The starting design is a 65-residue helical minibinder that lays its second helix across the target, a DUF4258 domain-containing protein from Bacillota.

Target: MDTIKIEDIQALCNARKIIWSSHCAQRLIKRNIPKADVKNALLNGEIIEQYPTDYPYPSCLVLGLTLKQLYLHVVGAIGNEALFMITAYYPNRDKWMPDFKTRKEQKQ

Starting design: QEEKIKEELLSEFKKYKEEGDSDIAAVDKLFFNIEMNKSLSKEEQKRYIEILKEVVKENGIEYEF

This is the structural model for those sequences.
């Protein structure tokens, strides 16, 4: 199983090897999240969860900050020397502790 | 044919939820997977996306389209 390193994400971001699917781009617009804020969150962020069994490529959850210093969650996958942007959203307290890094205990 | 696709999408959604994804993340992964599926034509991708929207609505999944 491969785990993703934040340095690999940042290298791909700096190399302009980000792939934005049409759906992801539309979600960012609807959620009022500029691509620049996603890139900033990747460049200043940290990986807080790994999804090594995701298909077709392993993915991870990054916590970072927008340019205006708001917390942002970004899900990306690495494959074929590119960073695929799956989604991004402003996290909320329903599922996360105040640091937005630690999940609250879930009841089924 | 449509029922089979619905069953596959719902099964995959449940797998993501078991791995810890929120409803939003799980649904967005499903959209991503459809768009990344090189076996589907653009018309087939549109059909799968419409079916996915139906699955989300039919199962009470909280997602803003």
């Amino acid at each position: 199983m491969d785990t993703i390193k934040i340095e690999d994400i940042q290298a791909l971001c700096n190399a302009r090897k980000i792939i934005w699917s049409s759906h992801c781009a539309q979600r960012l617009i609807k959620r009022n999240i500029p691509k620049a804020d996603v890139k900033n969150a990747l460049l200043n962020g940290e990986i807080i969860e790994q999804y090594p069994t995701d298909y077709p490529y392993p993915s991870c959850l990054v916590l970072g900050l927008t340019l205006k210093q708001l917390y942002l969650h970004v899900v990306g996958a690495i494959g074929n020397e590119a960073l695929f942007m799956i989604t991004a959203y402003y996290p909320n307290r329903d599922k996360w502790m105040p640091d937005f890094k630690t999940r609250k205990e879930q009841k089924q | 044919q449509e029922e089979k696709i619905k069953e596959e999408l719902l099964s995959e959604f449940k797998k993501y939820k078991e791995e810890g994804d929120s409803d939003i993340a799980a649904v967005d992964k499903l959209f991503f997977n459809i768009e990344m599926n090189k076996s589907l034509s653009k018309e087939e991708q549109k059909r799968y996306i419409e079916i996915l929207k139906e699955v989300v609505k039919e199962n009470g999944i909280e997602y803003e389209f």

On that helix, Phe32 and Met36 rest against the target's strands around Phe84, while Asp28 reaches target His23, Arg31 and Thr87. The preceding loop and the binder's tail add flanking contacts. All structures and binding effects here are model predictions, and experiments might show otherwise. Each round modifies the working design, the best one so far, and only improvements are kept.

## Round 1: Helix 3

What does the replacement N59H do?

Result: Computed binding is essentially unchanged. Neither asparagine nor histidine keeps a contact with the target, which probably explains the indifference.

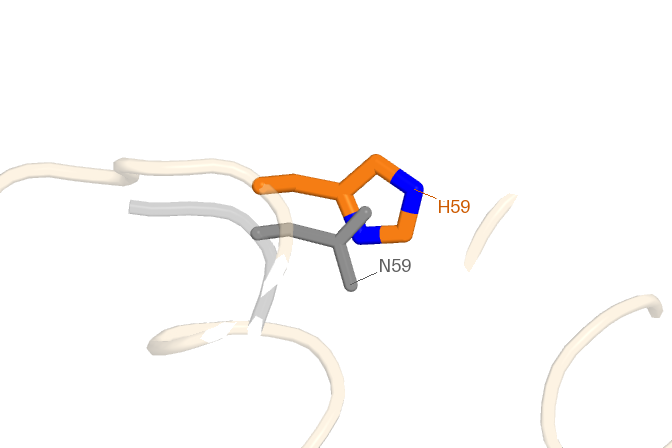
N59H is shown with the old side chain gray and the new one orange; target residues, blue elsewhere, are too distant to appear. Only one of the repeated predictions is pictured each time, with dashes for its possible hydrogen bonds; a bond that most other predictions lack is treated as absent in the text.

## Round 2: Loop and tail

How does G20N+Y63H fare?

Result: Predicted binding stays level. Binder Asn20 keeps glycine's backbone hydrogen bond to target Arg103 and adds packing and a hydrogen bond with target Tyr51. In the tail, His63 loses tyrosine's hydrogen bond to target His23, while Glu64 gains a salt bridge to target Arg31. Gains and losses may cancel.

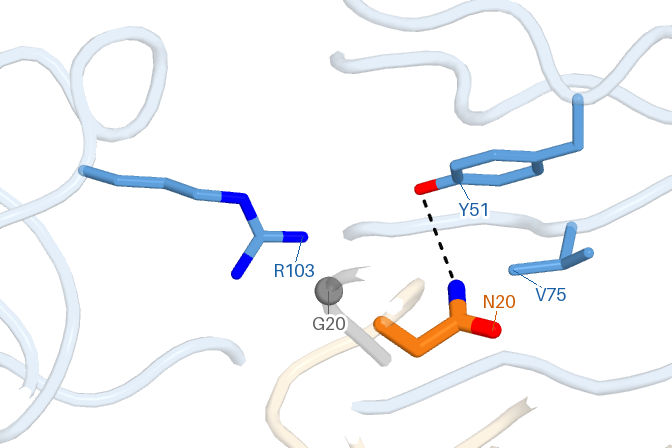
G20N is shown with target Tyr51, Val75 and Arg103.

## Round 3: Two tryptophans

What follows from E19W+D28W, in helices 1 and 2?

Result: Computed binding goes down sharply. Binder Glu19 had hydrogen-bonded to target Thr53, and Asp28 to target His23 and Thr87, besides pairing with Arg31. The variant cannot be placed reliably. Bulky, uncharged rings plausibly suit these polar sites poorly, though neither replacement is tested alone.

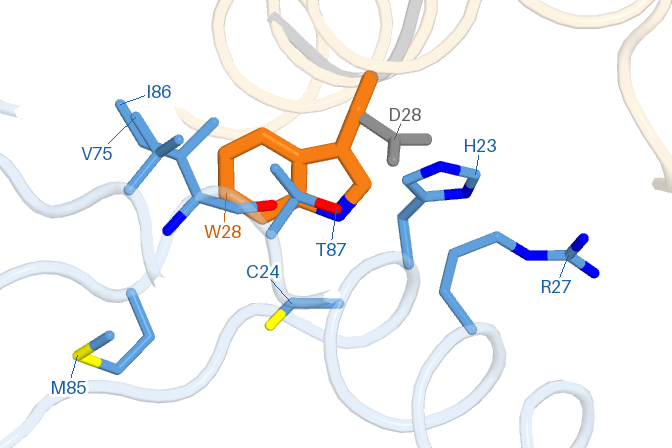
D28W is overlaid on the earlier pose, near target His23, Arg27, Ile86 and Thr87.

## Round 4: Helix 2 and tail

How does K29T+E64M affect the complex?

Result: The pair is predicted to destabilize it. Binder Lys29 had formed a salt bridge with target Asp54, and Glu64 had touched target Arg27 and Lys30. The new arrangement is uncertain, but threonine cannot supply lysine's charge, which may contribute.

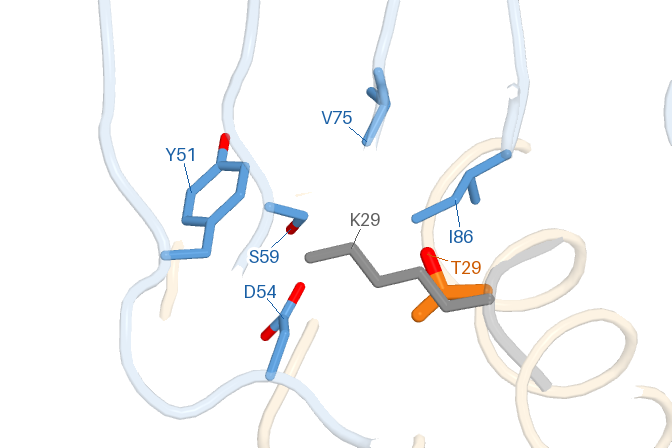
K29T appears with target Tyr51, Asp54, Ser59 and Ile86.

## Round 5: Mid-helix leucine

What happens with F32L in helix 2?

Result: The variant is predicted to bind more weakly. Binder Phe32 lies against target Phe84 and Ile86, whereas leucine only grazes target Ser21 and Ile86. The smaller side chain apparently underfills this hydrophobic patch, and new loop contacts with target Tyr51 and Tyr89 do not compensate.

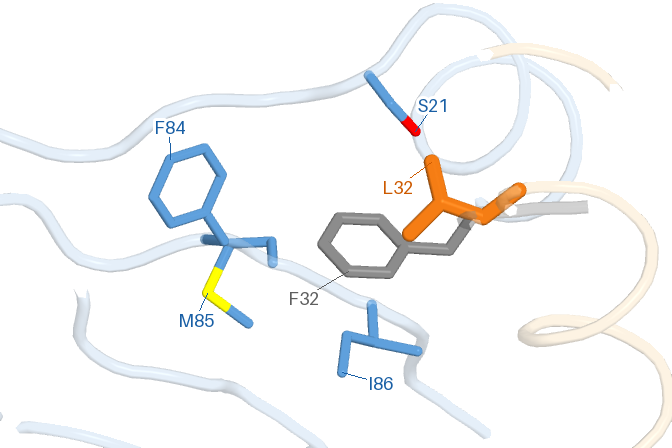
F32L is shown with target Ser21, Phe84, Met85 and Ile86.

## Round 6: Smaller side chains

What does N33A+F65L do, in helix 2 and at the tail's tip?

Result: Computed binding goes up, and both replacements enter the working design. Binder Asn33 only brushed target Tyr55 and Pro56, but alanine settles against Tyr55. Binder Leu65 retains the backbone hydrogen bond to target Lys30, while Glu35 loses one to target Ser22. A methyl group may suit the aromatic surface better than a polar amide, although either replacement could be responsible.

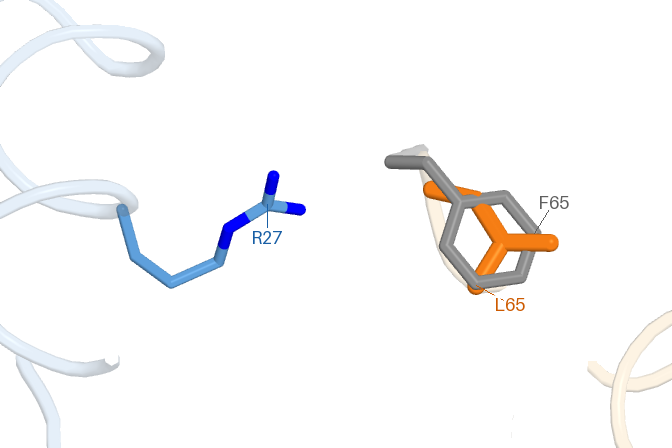
F65L is shown beside target Arg27.

## Round 7: A shorter acid

How does E64D in the tail fare?

Result: Predicted binding hardly moves. Aspartate keeps the backbone hydrogen bond to target Arg27 and adds salt bridges to Arg27 and Arg31. Such pairs may gain little on a loop, where water competes for the charges.

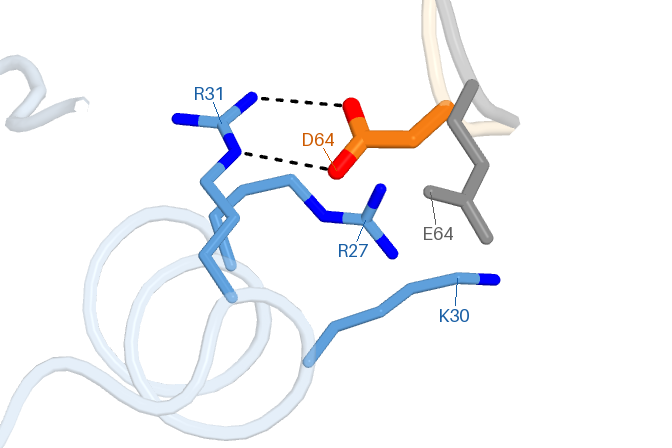
E64D appears with target Arg27, Lys30 and Arg31.

## Round 8: Moving a charge

What comes of D21V+Y63E, in the loop and tail?

Result: Computed binding is about the same. Binder Val21 gives up aspartate's hydrogen bond to target Tyr51. Binder Glu63 trades tyrosine's bond to target His23 for a salt bridge with Arg27, which binder Asp28 also gains. Contacts with target Thr53, Asp54 and Tyr55 are lost, perhaps offsetting the new charge pairs.

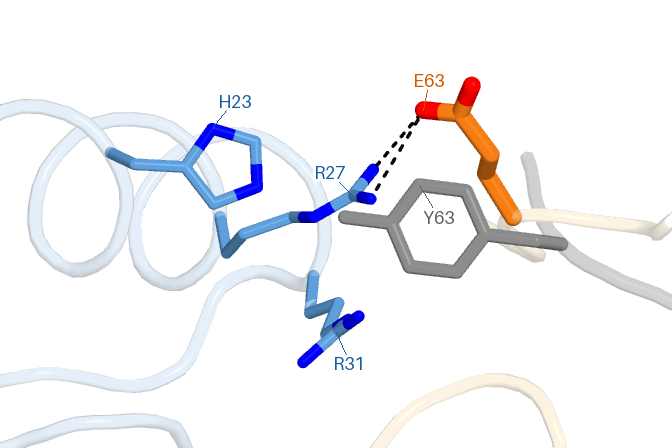
Y63E is shown with target His23, Arg27 and Arg31.

## Round 9: Helix 2 and beyond

How does D28T+N37Y change binding?

Result: It is predicted to weaken binding greatly, and no reliable bound arrangement emerges. Binder Asn37, in the loop after helix 2, had only skimmed target Tyr55, whereas Asp28 had engaged target His23, Arg31 and Thr87. As in round 3, losing that carboxylate is the likelier cause, though it is not isolated.

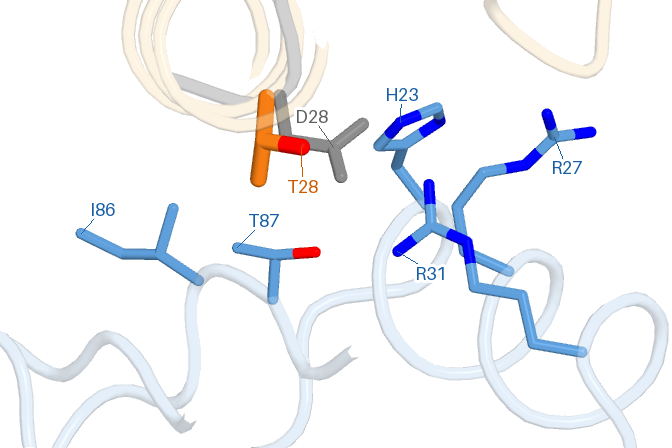
D28T is overlaid on the earlier pose, near target His23, Arg31 and Thr87.

## Round 10: Hydrophobic replacements

What does D21F+M36I do, in the loop and helix 2?

Result: Computed binding goes down. Binder Phe21 leans on target Tyr51 in place of a hydrogen bond, and Ile36 keeps methionine's partners, target Pro56 and Phe84. Contacts along target Thr53 to Tyr55 slip, but they also did so in round 8 without net cost, so the cause remains unclear.

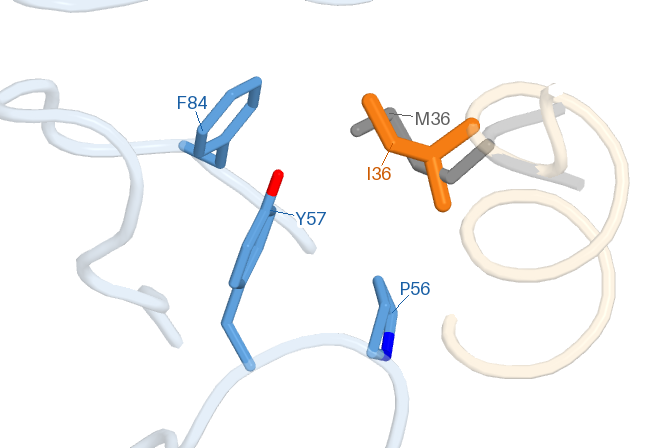
M36I appears with target Pro56, Tyr57 and Phe84.

## Round 11: Neutral polar residues

How does F31T+E64N fare, in helix 2 and the tail?

Result: This variant is predicted to bind more weakly. Binder Thr31 still touches target His23, but binder Asp28 and Tyr63 lose their hydrogen bonds to that histidine. Binder Asn64 also drops the backbone bond to target Arg27. The phenylalanine ring may help organize this region, though the two effects cannot be separated.

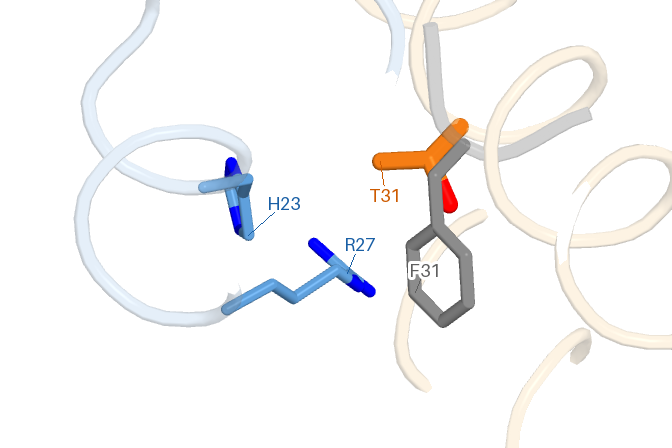
F31T is shown with target His23 and Arg27.

## Round 12: Helices 1 and 3

What follows from Y16H+I49K?

Result: The pair is predicted to strengthen binding and joins the working design. Binder Tyr16 lightly touched target Asp54 and Tyr55, and histidine grazes only Asp54. Binder position 49 has no lasting target contact before or after. The contacts do not explain this gain.

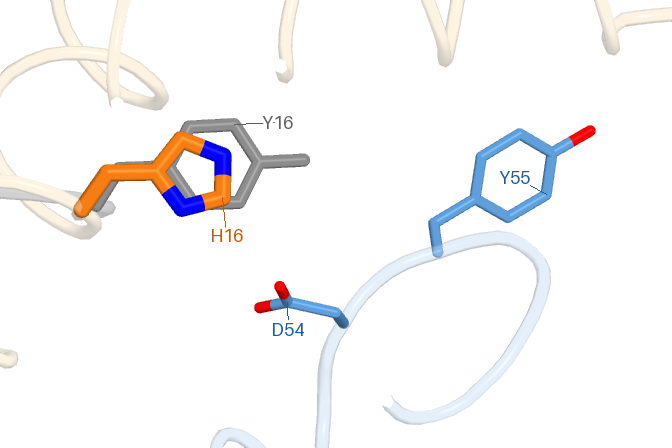
Y16H appears beside target Asp54 and Tyr55.

## Round 13: Along helix 2

What does K29D+F32L do to the complex?

Result: It is predicted to destabilize the complex severely. Binder Asp29 puts a negative charge beside target Asp54, where lysine had made a salt bridge. Binder Leu32 gives up close packing with target Pro56, Phe84 and Ile86. The drop exceeds that of F32L alone on an earlier design, suggesting that repulsion adds to the cost.

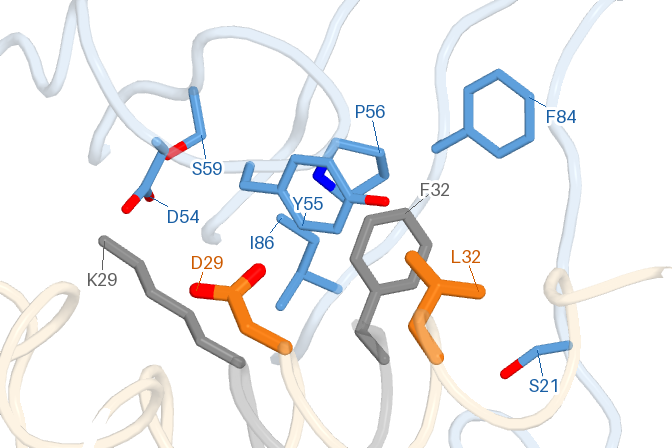
K29D+F32L is shown with target Asp54, Pro56, Phe84 and Ile86.

## Round 14: Valine in the loop

How does S22V, just before helix 2, fare?

Result: The variant is predicted to bind more tightly and becomes the working design. Serine's hydrogen bond to target Tyr89 gives way to valine packing against the same residue. Covering the ring with a nonpolar group is probably worth more than a bond that water could also provide.

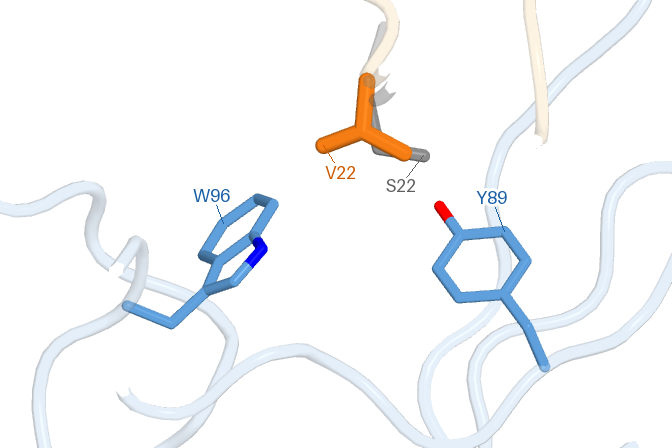
S22V appears with target Tyr89 and Trp96.

## Round 15: Loop and terminus

What happens with D21L+L65W?

Result: Computed binding goes down steeply. Binder Leu21 swaps the hydrogen bond to target Tyr51 for packing, Trp65 shifts its backbone bond from target Lys30 to Arg27, and binder Glu19 loses its bond to target Thr53. The large ring may displace the tail, but either replacement could be at fault.

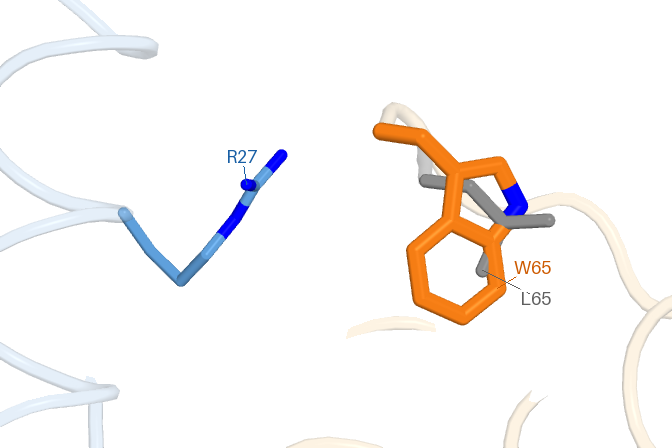
L65W is shown beside target Arg27.

## Round 16: An acid in helix 3

What does E50D change?

Result: Predicted binding holds steady. Both side chains are negative, and neither stays in contact with the target.

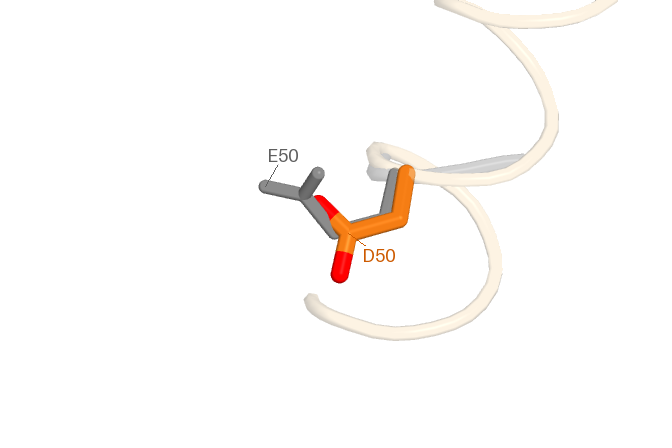
E50D is shown with no target residue near enough to draw.

## Round 17: An added hydroxyl

How does F13Y in helix 1 fare?

Result: Computed binding shows no clear change. Neither ring engages the target consistently, so the hydroxyl presumably finds no partner there.

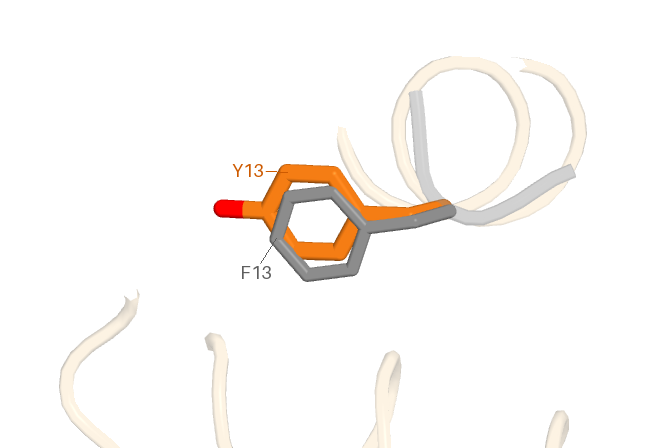
F13Y is shown with no target residue in drawing range.

## The final design

The best design comes from round 14 and carries Y16H+S22V+N33A+I49K+F65L. It is predicted to bind far more tightly than the start, with a confidently modelled interface.

Final design: QEEKIKEELLSEFKKHKEEGDVDIAAVDKLFFAIEMNKSLSKEEQKRYKEILKEVVKENGIEYEL

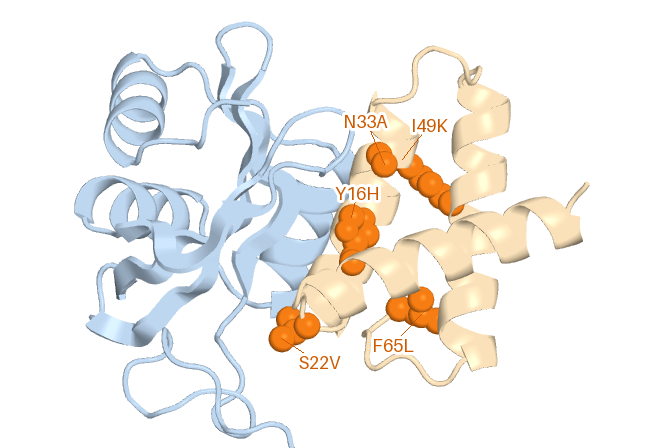
The final complex shows the target in pale blue, the binder in pale orange and the changed side chains as orange spheres.

## What this target wants

The predictions favor a binder whose second helix combines matched charges with hydrophobic packing. That means an acid at position 28 for target His23, Arg31 and Thr87, and a positive side chain at 29 for target Asp54. Phenylalanines at 31 and 32 cover target His23 and the Pro56, Phe84 and Ile86 patch, respectively, supported by binder Ala33, Glu35 and Met36.

At the edges, they favor valine at binder position 22 against target Tyr89, and a tail whose backbone bonds to target Arg27 and Lys30. Extra salt bridges from the tail bring no clear computed gain.

They disfavor losing binder Asp28, removing or reversing the charge of Lys29, shrinking Phe31 or Phe32, and possibly placing large hydrophobic residues at 21 or tryptophan at 65. The preferences at 22 and 32 rest on single replacements, while the others are inferred from paired replacements or modelled contacts.